# Substitutions in a minibinder against a DUF4186 protein

The target is the DUF4186 domain-containing protein from Oxalobacter aliiformigenes.

Target sequence: MKPTQKDFWEDSPNIASVPSPHDPVHSETPGTENFTIRHDHLVVLPDREHFFQERLVALSHSAFRNSFRLKQKELQYIQDKGLETVVRHAQDFVRTRLAPAKIPNDGKQTPMRGHPVFIAQHATGTCCRNCLRKWHGITPNTALSRQQQDYVVTMIMVWIQKQLNR

Starting binder sequence: MLSRKLEEEIAERAFLVILVMRIRAKISNLSPEEEREITLEVGEKIFRRDYGEEGFESFKRILDRYRQ

Modelled complex:
Amino acid sequence: MKPTQKDFWEDSPNIASVPSPHDPVHSETPGTENFTIRHDHLVVLPDREHFFQERLVALSHSAFRNSFRLKQKELQYIQDKGLETVVRHAQDFVRTRLAPAKIPNDGKQTPMRGHPVFIAQHATGTCCRNCLRKWHGITPNTALSRQQQDYVVTMIMVWIQKQLNR
Amino acid sequence: MLSRKLEEEIAERAFLVILVMRIRAKISNLSPEEEREITLEVGEKIFRRDYGEEGFESFKRILDRYRQ
């Protein structure tokens, strides 16, 4: 059977709640908070791949963000569930846990373990609204637009790609 | 003609699709030709559905730009 997946961006969410609701503190401050991302005017650049690689370099200067790895358990999860399923999970986590303007337990909505996407979110500073502001210039207290949600998912997948290419 | 806002939306989504298909190709040890084939298949379904023929043509131009 061909591995033809339907449009995995638009499938209904099929994600159970993660059982570990508390996240460890991730208030690490890097030495360089010099990047403001304007999603309306600069998002569509010909060198988008280069943009995300520069974001990874910036994140690598944080000891906390640089400490995260996909280990064999998470790699096996990606293999077992399939990449399209993992992308759909990322989209659903971002839509439900990160996108709302007001989030119960903000700062604690992304578990530290249990899913490759959660690990990626901590590694990329996409784990809470404060980190989104700090690392990605995304304004807090306003729901994430669809474009901002797509950006966050892309940042997650760029990091996962780097992990798979070690 | 697609509006500027719509073209920006397409470009952002296209990059994610292309990235995801590249990862899939690596995991599955696909050839460059196979990677292109599945990327076009997925891109056609998404971009023709959401943006019409012009949107799919825009996706194909973007795909060609990112394949070096």

All structures and binding changes described here are computed predictions, not measurements.

## p.Phe15Tyr, p.Lys26Asn and p.Arg49His

What happens when the binder takes p.Phe15Tyr and p.Lys26Asn in helix 1, with p.Arg49His in helix 2? Predicted binding is essentially unchanged, so the starting design remains the parent sequence.

Like phenylalanine, Tyr15 rests against target Arg48, Glu49, Phe52 and Thr154, and it adds Leu45, suggesting that either ring fits. The binder shifts and loses its salt bridges to target Glu10 and Glu49.

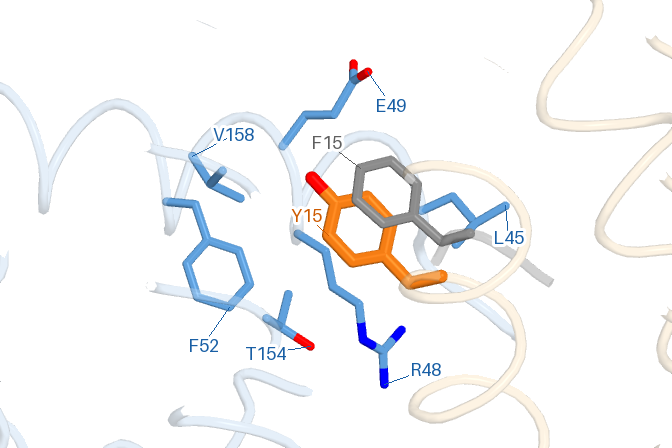
Binder p.Phe15Tyr, old side chain gray and new orange, with target Leu45, Arg48, Glu49 and Phe52 in blue. In every panel, a dashed line is a polar contact in that particular model; the description keeps to bonds found in a majority of the models.

## p.Val20Leu, p.Ile46Trp and p.Arg49Thr

How does p.Val20Leu in helix 1 fare alongside p.Ile46Trp and p.Arg49Thr in helix 2? This candidate is predicted to bind worse.

In the parent sequence, Val20 nestles against target Trp9, Leu83 and Val87, while binder Ile46 also meets Trp9. Larger side chains may crowd this patch, and threonine cannot keep the salt bridge to target Glu10, but the candidate has no reliable placement to confirm either idea.

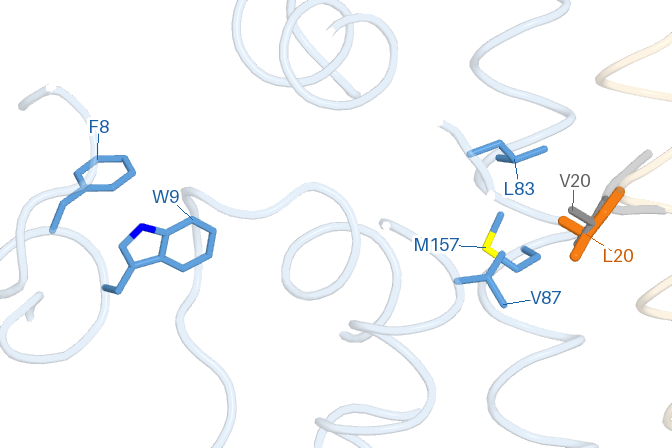
Binder p.Val20Leu with target Trp9, Leu83 and Val87.

## p.Glu7Tyr and p.Phe15Ala

What do p.Glu7Tyr and p.Phe15Ala do in helix 1? They are predicted to impair binding severely.

Binder Glu7 has no stable contact to lose, whereas alanine at 15 removes the ring lying against target Phe52 and its neighbours. That lost packing is the likelier cause, although the new binding arrangement is uncertain.

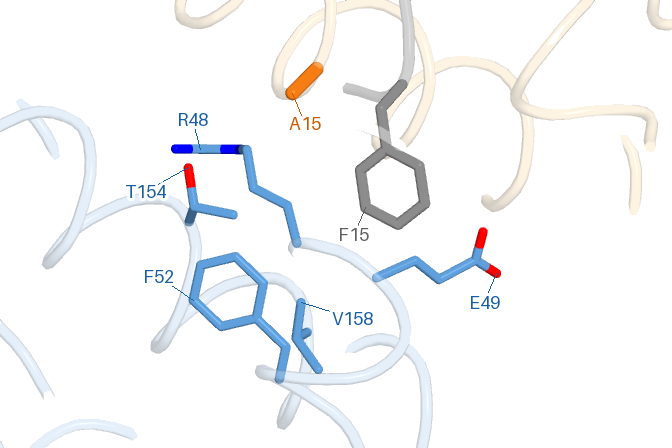
Binder p.Phe15Ala with target Arg48, Glu49, Phe52 and Thr154.

## p.Glu12Ala, p.Met21Trp and p.Lys45Tyr

What follows from p.Glu12Ala and p.Met21Trp in helix 1, plus p.Lys45Tyr in helix 2? The candidate is predicted to bind much worse.

Binder Glu12 forms a salt bridge with target Arg48 and a hydrogen bond with Gln147, and alanine can do neither. The other replaced residues only graze the target, though added bulk could also matter. The candidate cannot be placed with confidence.

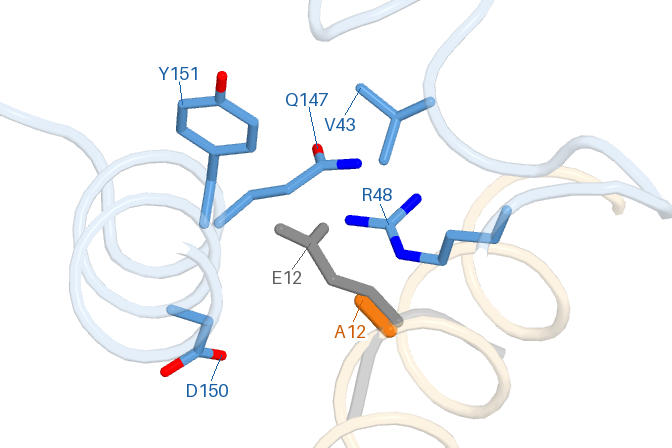
Binder p.Glu12Ala, overlaid on the parent pose, with target Arg48 and Gln147.

## p.Glu12Asp, p.Arg22Ile and p.Arg24Met

How does helix 1 respond to p.Glu12Asp, p.Arg22Ile and p.Arg24Met? The combination is predicted to impair binding.

Binder Arg22 and Arg24 pair with target Glu49 and Glu84, respectively. Neutral replacements cannot form these salt bridges, and Asp12 has less reach than glutamate. Any of these could contribute, and no dependable pose emerges.

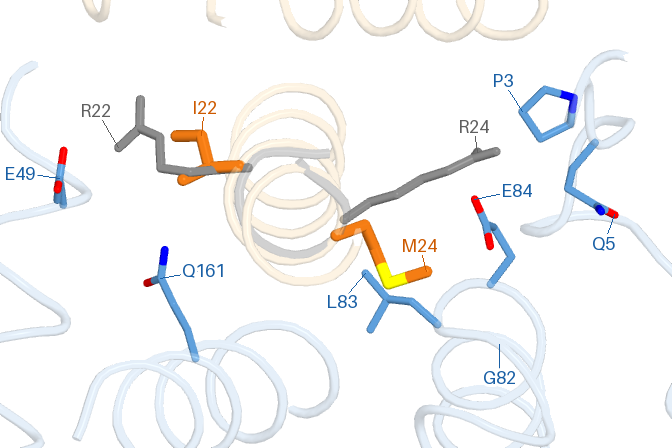
Binder p.Arg24Met and p.Arg22Ile, overlaid on the parent pose, with target Glu49 and Glu84.

## p.Phe15Tyr and p.Leu16Phe

What about the adjacent substitutions p.Phe15Tyr and p.Leu16Phe? This pair is predicted to bind worse.

Binder Leu16 lies against target Thr154 and Met157. Since Tyr15 is tolerated in an earlier combination, suspicion falls on the bulky ring at 16, though the candidate's contacts are unresolved.

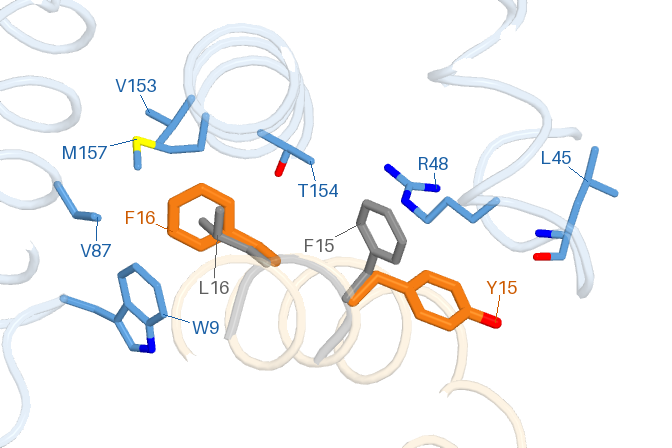
Binder p.Leu16Phe and p.Phe15Tyr, overlaid on the parent pose, with target Arg48, Thr154 and Met157.

## p.Val42Tyr and p.Tyr51Phe

What comes of p.Val42Tyr and p.Tyr51Phe in helix 2? They are predicted to improve binding, and both enter the parent sequence.

Neither original residue contacts the target consistently. Tyr42 now brushes target Glu84, while Phe51 still has no steady partner. The binder shifts and its Arg13 gains a salt bridge to target Asp150, so the benefit may be indirect.

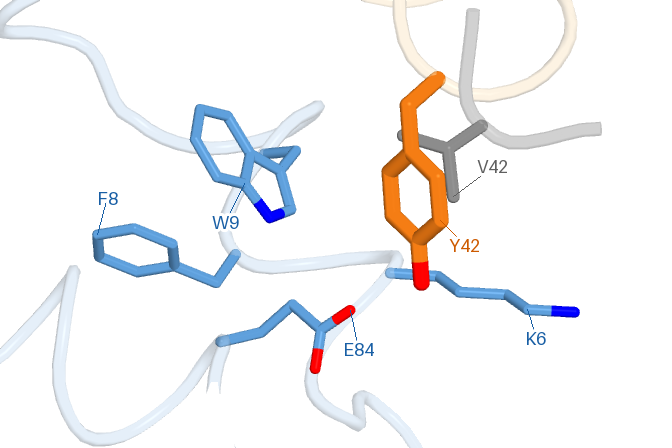
Binder p.Val42Tyr with target Trp9 and Glu84.

## p.Glu8Val and p.Leu19Lys

How do p.Glu8Val and p.Leu19Lys in helix 1 compare with this new parent sequence? The candidate is predicted to bind far worse.

Binder Leu19 sits against target Met157, Val158 and Gln161, a largely nonpolar surface where burying a charge is probably costly. Valine also forfeits binder Glu8's hydrogen bond to the backbone of target Asp40. No trustworthy pose separates these effects.

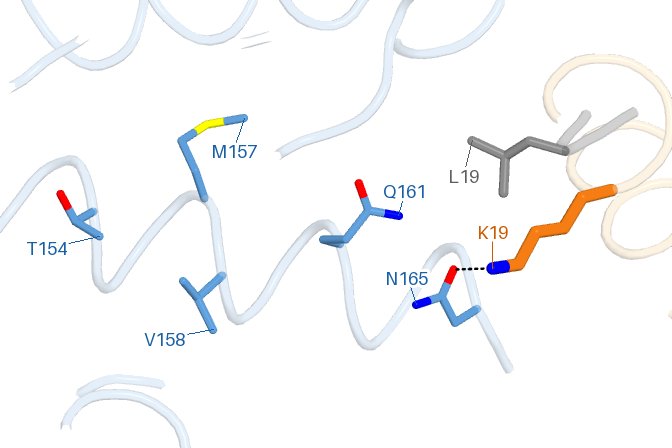
Binder p.Leu19Lys with target Met157, Val158 and Gln161.

## p.Leu19Met and p.Lys26Arg

What if helix 1 carries p.Leu19Met and p.Lys26Arg? These are predicted to impair binding sharply.

The pose shifts, yet Met19 keeps leucine's partners, and Arg26 forms a hydrogen bond with target Asn165, where lysine only rested. The contacts do not explain so large a loss.

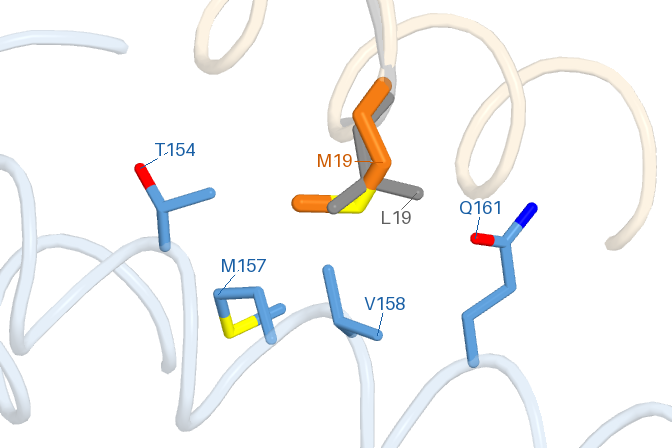
Binder p.Leu19Met with target Met157, Val158 and Gln161.

## p.Lys26Gln and p.Arg67Phe

Where do p.Lys26Gln in helix 1 and p.Arg67Phe in helix 3 lead? This candidate is predicted to bind better and becomes the parent sequence.

Position 26 trades contact with target Asn165 for a hydrogen bond to Gln161, a natural pairing of two amides. The binder also moves, settling its Arg13 against target Asp150. Position 67 has no lasting contact before or after, but its contribution cannot be excluded.

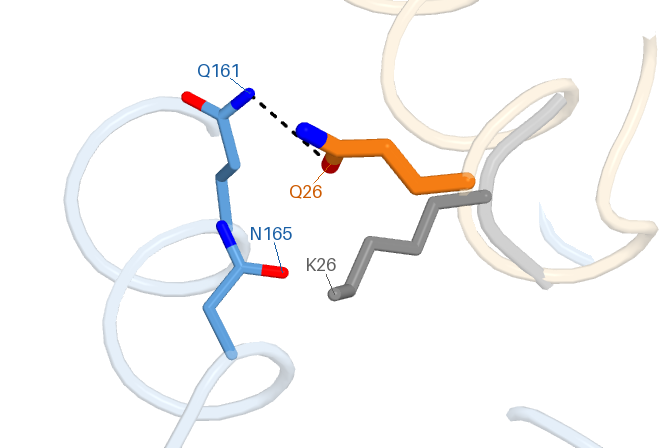
Binder p.Lys26Gln with target Gln161 and Asn165.

## p.Phe15Tyr, p.Leu16Ile and p.Arg24Glu

What is the effect of p.Phe15Tyr, p.Leu16Ile and p.Arg24Glu together? They are predicted to impair binding greatly.

The binder adopts a different pose. Tyr15 leaves the target's Phe52 patch for Gln161, and binder residue 16 leaves target Val153 and Thr154 for the area around Val158. Reversing the charge at 24 removes the salt bridge to target Glu84 and plausibly causes repulsion, while isoleucine's branching may also fit poorly.

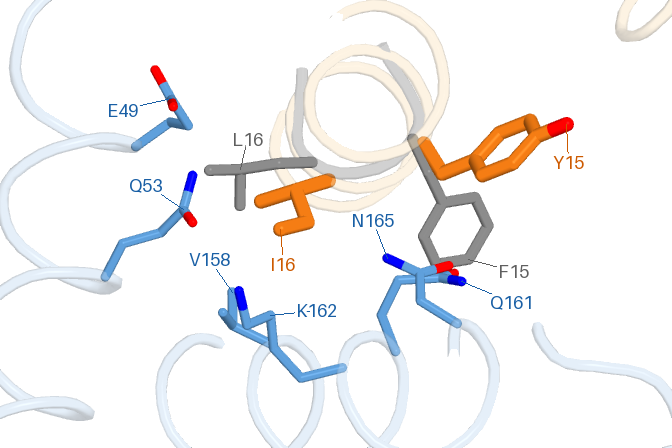
Binder p.Leu16Ile and p.Phe15Tyr, with the parent overlaid on the new pose, beside target Glu49, Val158 and Gln161.

## p.Ala11Ile and p.Leu16Gln

How does a candidate with p.Ala11Ile and p.Leu16Gln in helix 1 fare? It is predicted to bind much worse.

Position 11 has no regular partner in either form. In a different pose, Gln16 abandons target Val153 and Thr154 and hydrogen-bonds to Gln91, suggesting that a polar amide is a poor match for leucine's site.

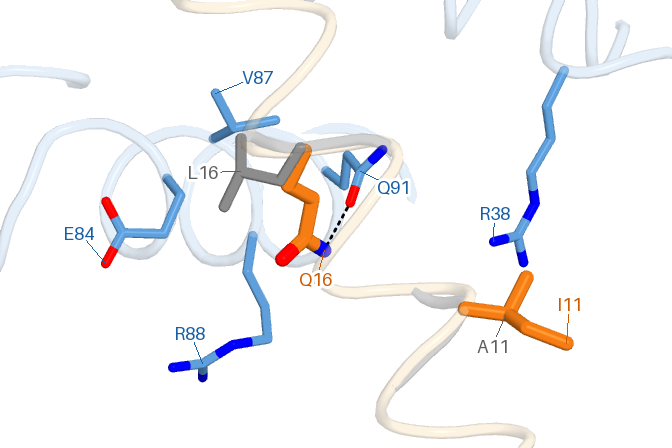
Binder p.Leu16Gln and p.Ala11Ile, with the parent overlaid on the new pose, beside target Glu84, Val87 and Gln91.

## p.Glu9His, p.Phe15Leu and p.Gln26Leu

What results from p.Glu9His, p.Phe15Leu and p.Gln26Leu along helix 1? The trio is predicted to impair binding heavily.

Binder Glu9 only skims target Gln147. Leucine at 15 may cover the target's Phe52 patch less fully than a ring, and at 26 it cannot hydrogen-bond to target Gln161. The placement is too uncertain to check.

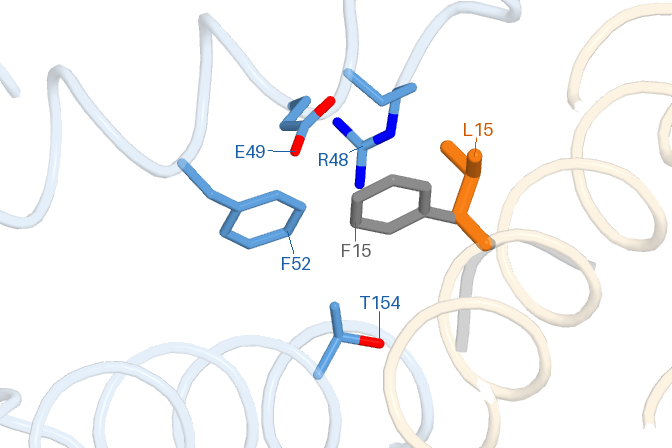
Binder p.Phe15Leu, overlaid on the parent pose, with target Arg48, Phe52 and Thr154.

## p.Glu12Asp and p.Ile27Leu

What do p.Glu12Asp and p.Ile27Leu change in helix 1? The candidate is predicted to bind worse.

Asp12 retains the salt bridge to target Arg48 and hydrogen-bonds to Gln147, but no longer lies against Asp150 and Tyr151. Position 27 stays at the fringe, near target Leu164. The shorter acid may drive the accompanying shift, in which binder Gln26 loses its hydrogen bond despite some new packing elsewhere.

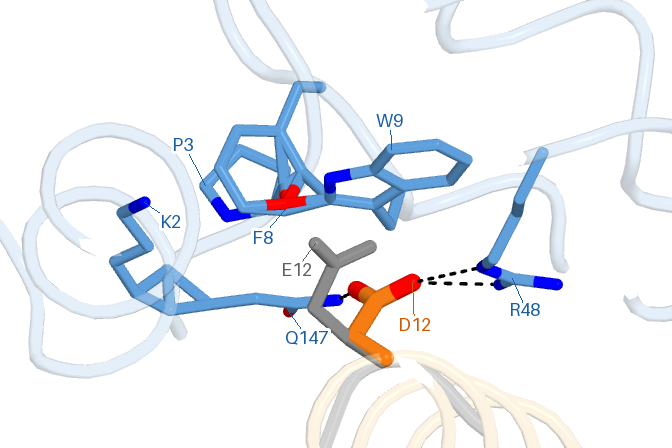
Binder p.Glu12Asp, with the parent overlaid on the new pose, beside target Arg48 and Gln147.

## p.Arg22Lys, p.Arg24Lys and p.Glu35Tyr

What happens with p.Arg22Lys and p.Arg24Lys in helix 1, plus p.Glu35Tyr in helix 2? They are predicted to improve binding, and all three join the parent sequence.

Binder Arg22 by now only grazes target Gln161, whereas Lys22 forms a salt bridge with target Glu49. Lys24 keeps the bridge to target Glu84 and also lies against it. Better charge pairing is a plausible reason, though Tyr35, which lacks a steady contact, could act indirectly.

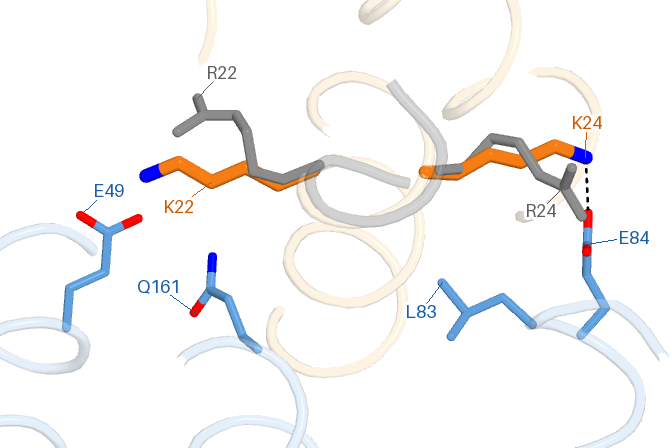
Binder p.Arg24Lys and p.Arg22Lys with target Glu49 and Glu84.

## p.Leu2Arg and p.Leu16Pro

How do p.Leu2Arg in the opening loop and p.Leu16Pro in helix 1 play out? This candidate is predicted to bind far worse.

Position 2 remains without a stable partner. Pro16 loses the packing against target Val153 and Thr154, and the binder shifts, breaking its Glu12 salt bridge to target Arg48. Proline lacks the backbone hydrogen bond donor that helices rely on, so it probably distorts this segment.

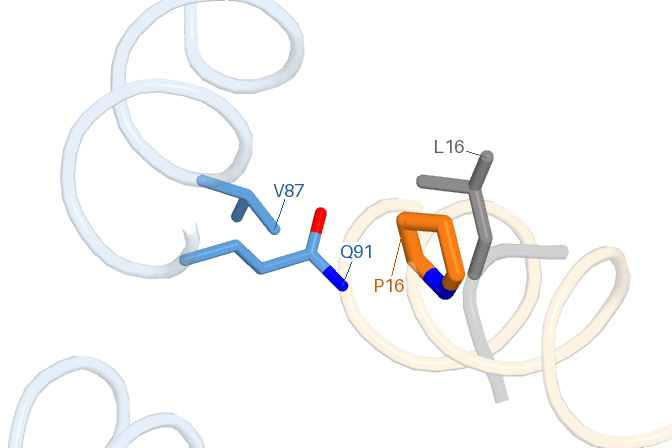
Binder p.Leu16Pro, with the parent overlaid on the new pose, beside target Val87 and Gln91.

## p.Glu12Arg, p.Phe15Ser and p.Leu16Pro

What comes of combining p.Glu12Arg, p.Phe15Ser and p.Leu16Pro? They are predicted to impair binding severely.

Arginine replaces the acid paired with target Arg48, serine removes the ring against target Phe52, and proline displaces the leucine against target Val153. No convincing pose emerges, and repulsion, lost packing and helix distortion may all contribute.

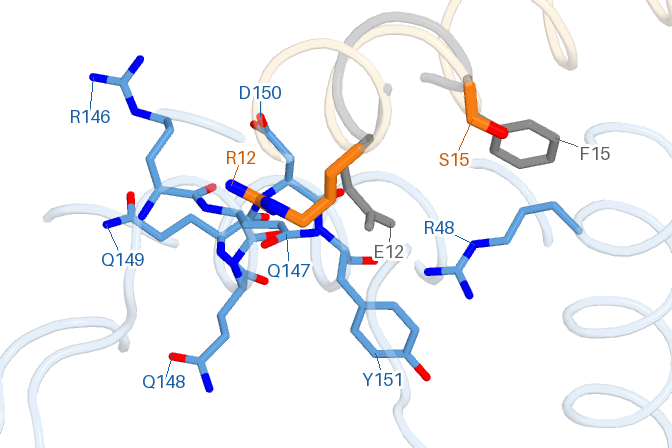
Binder p.Glu12Arg and p.Phe15Ser, overlaid on the parent pose, with target Arg48, Gln147 and Asp150.

## What this target wants from a binder

The best design overall is: MLSRKLEEEIAERAFLVILVMKIKAQISNLSPEEYREITLEYGEKIFRRDFGEEGFESFKRILDRYFQ

It carries p.Arg22Lys, p.Arg24Lys, p.Lys26Gln, p.Glu35Tyr, p.Val42Tyr, p.Tyr51Phe and p.Arg67Phe. Its interface is confidently modelled, and it is predicted to bind far better than the start.

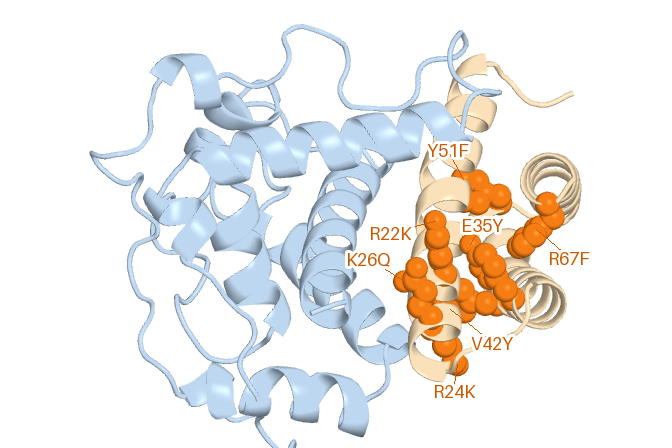
The final complex, with the target pale blue, the binder pale orange and side chains that differ from the start as orange spheres.

The predictions favor an intact helix 1 with a conserved centre. Binder position 12 suits glutamate, which reaches target Arg48 and Gln147. Position 15 suits an aromatic ring against target Phe52, with tyrosine tolerated in one combination. Leucine is favored at 16, against target Val153 and Thr154, and at 19, against target Met157 and Val158. The binder's small Val20 covers target Leu83 and Val87.

Around that centre, the predictions favor complementary polar groups: arginine at 13 for target Asp150, lysines at 22 and 24 for target Glu49 and Glu84, and glutamine at 26 for target Gln161. From helix 2, binder Tyr42 adds packing against Glu84.

They disfavor shortening or removing the acid at 12, losing the ring at 15, dropping the positive charge at 24, and replacing either central leucine, even with a similar residue. Because every candidate combines substitutions, these preferences for individual positions remain inferences.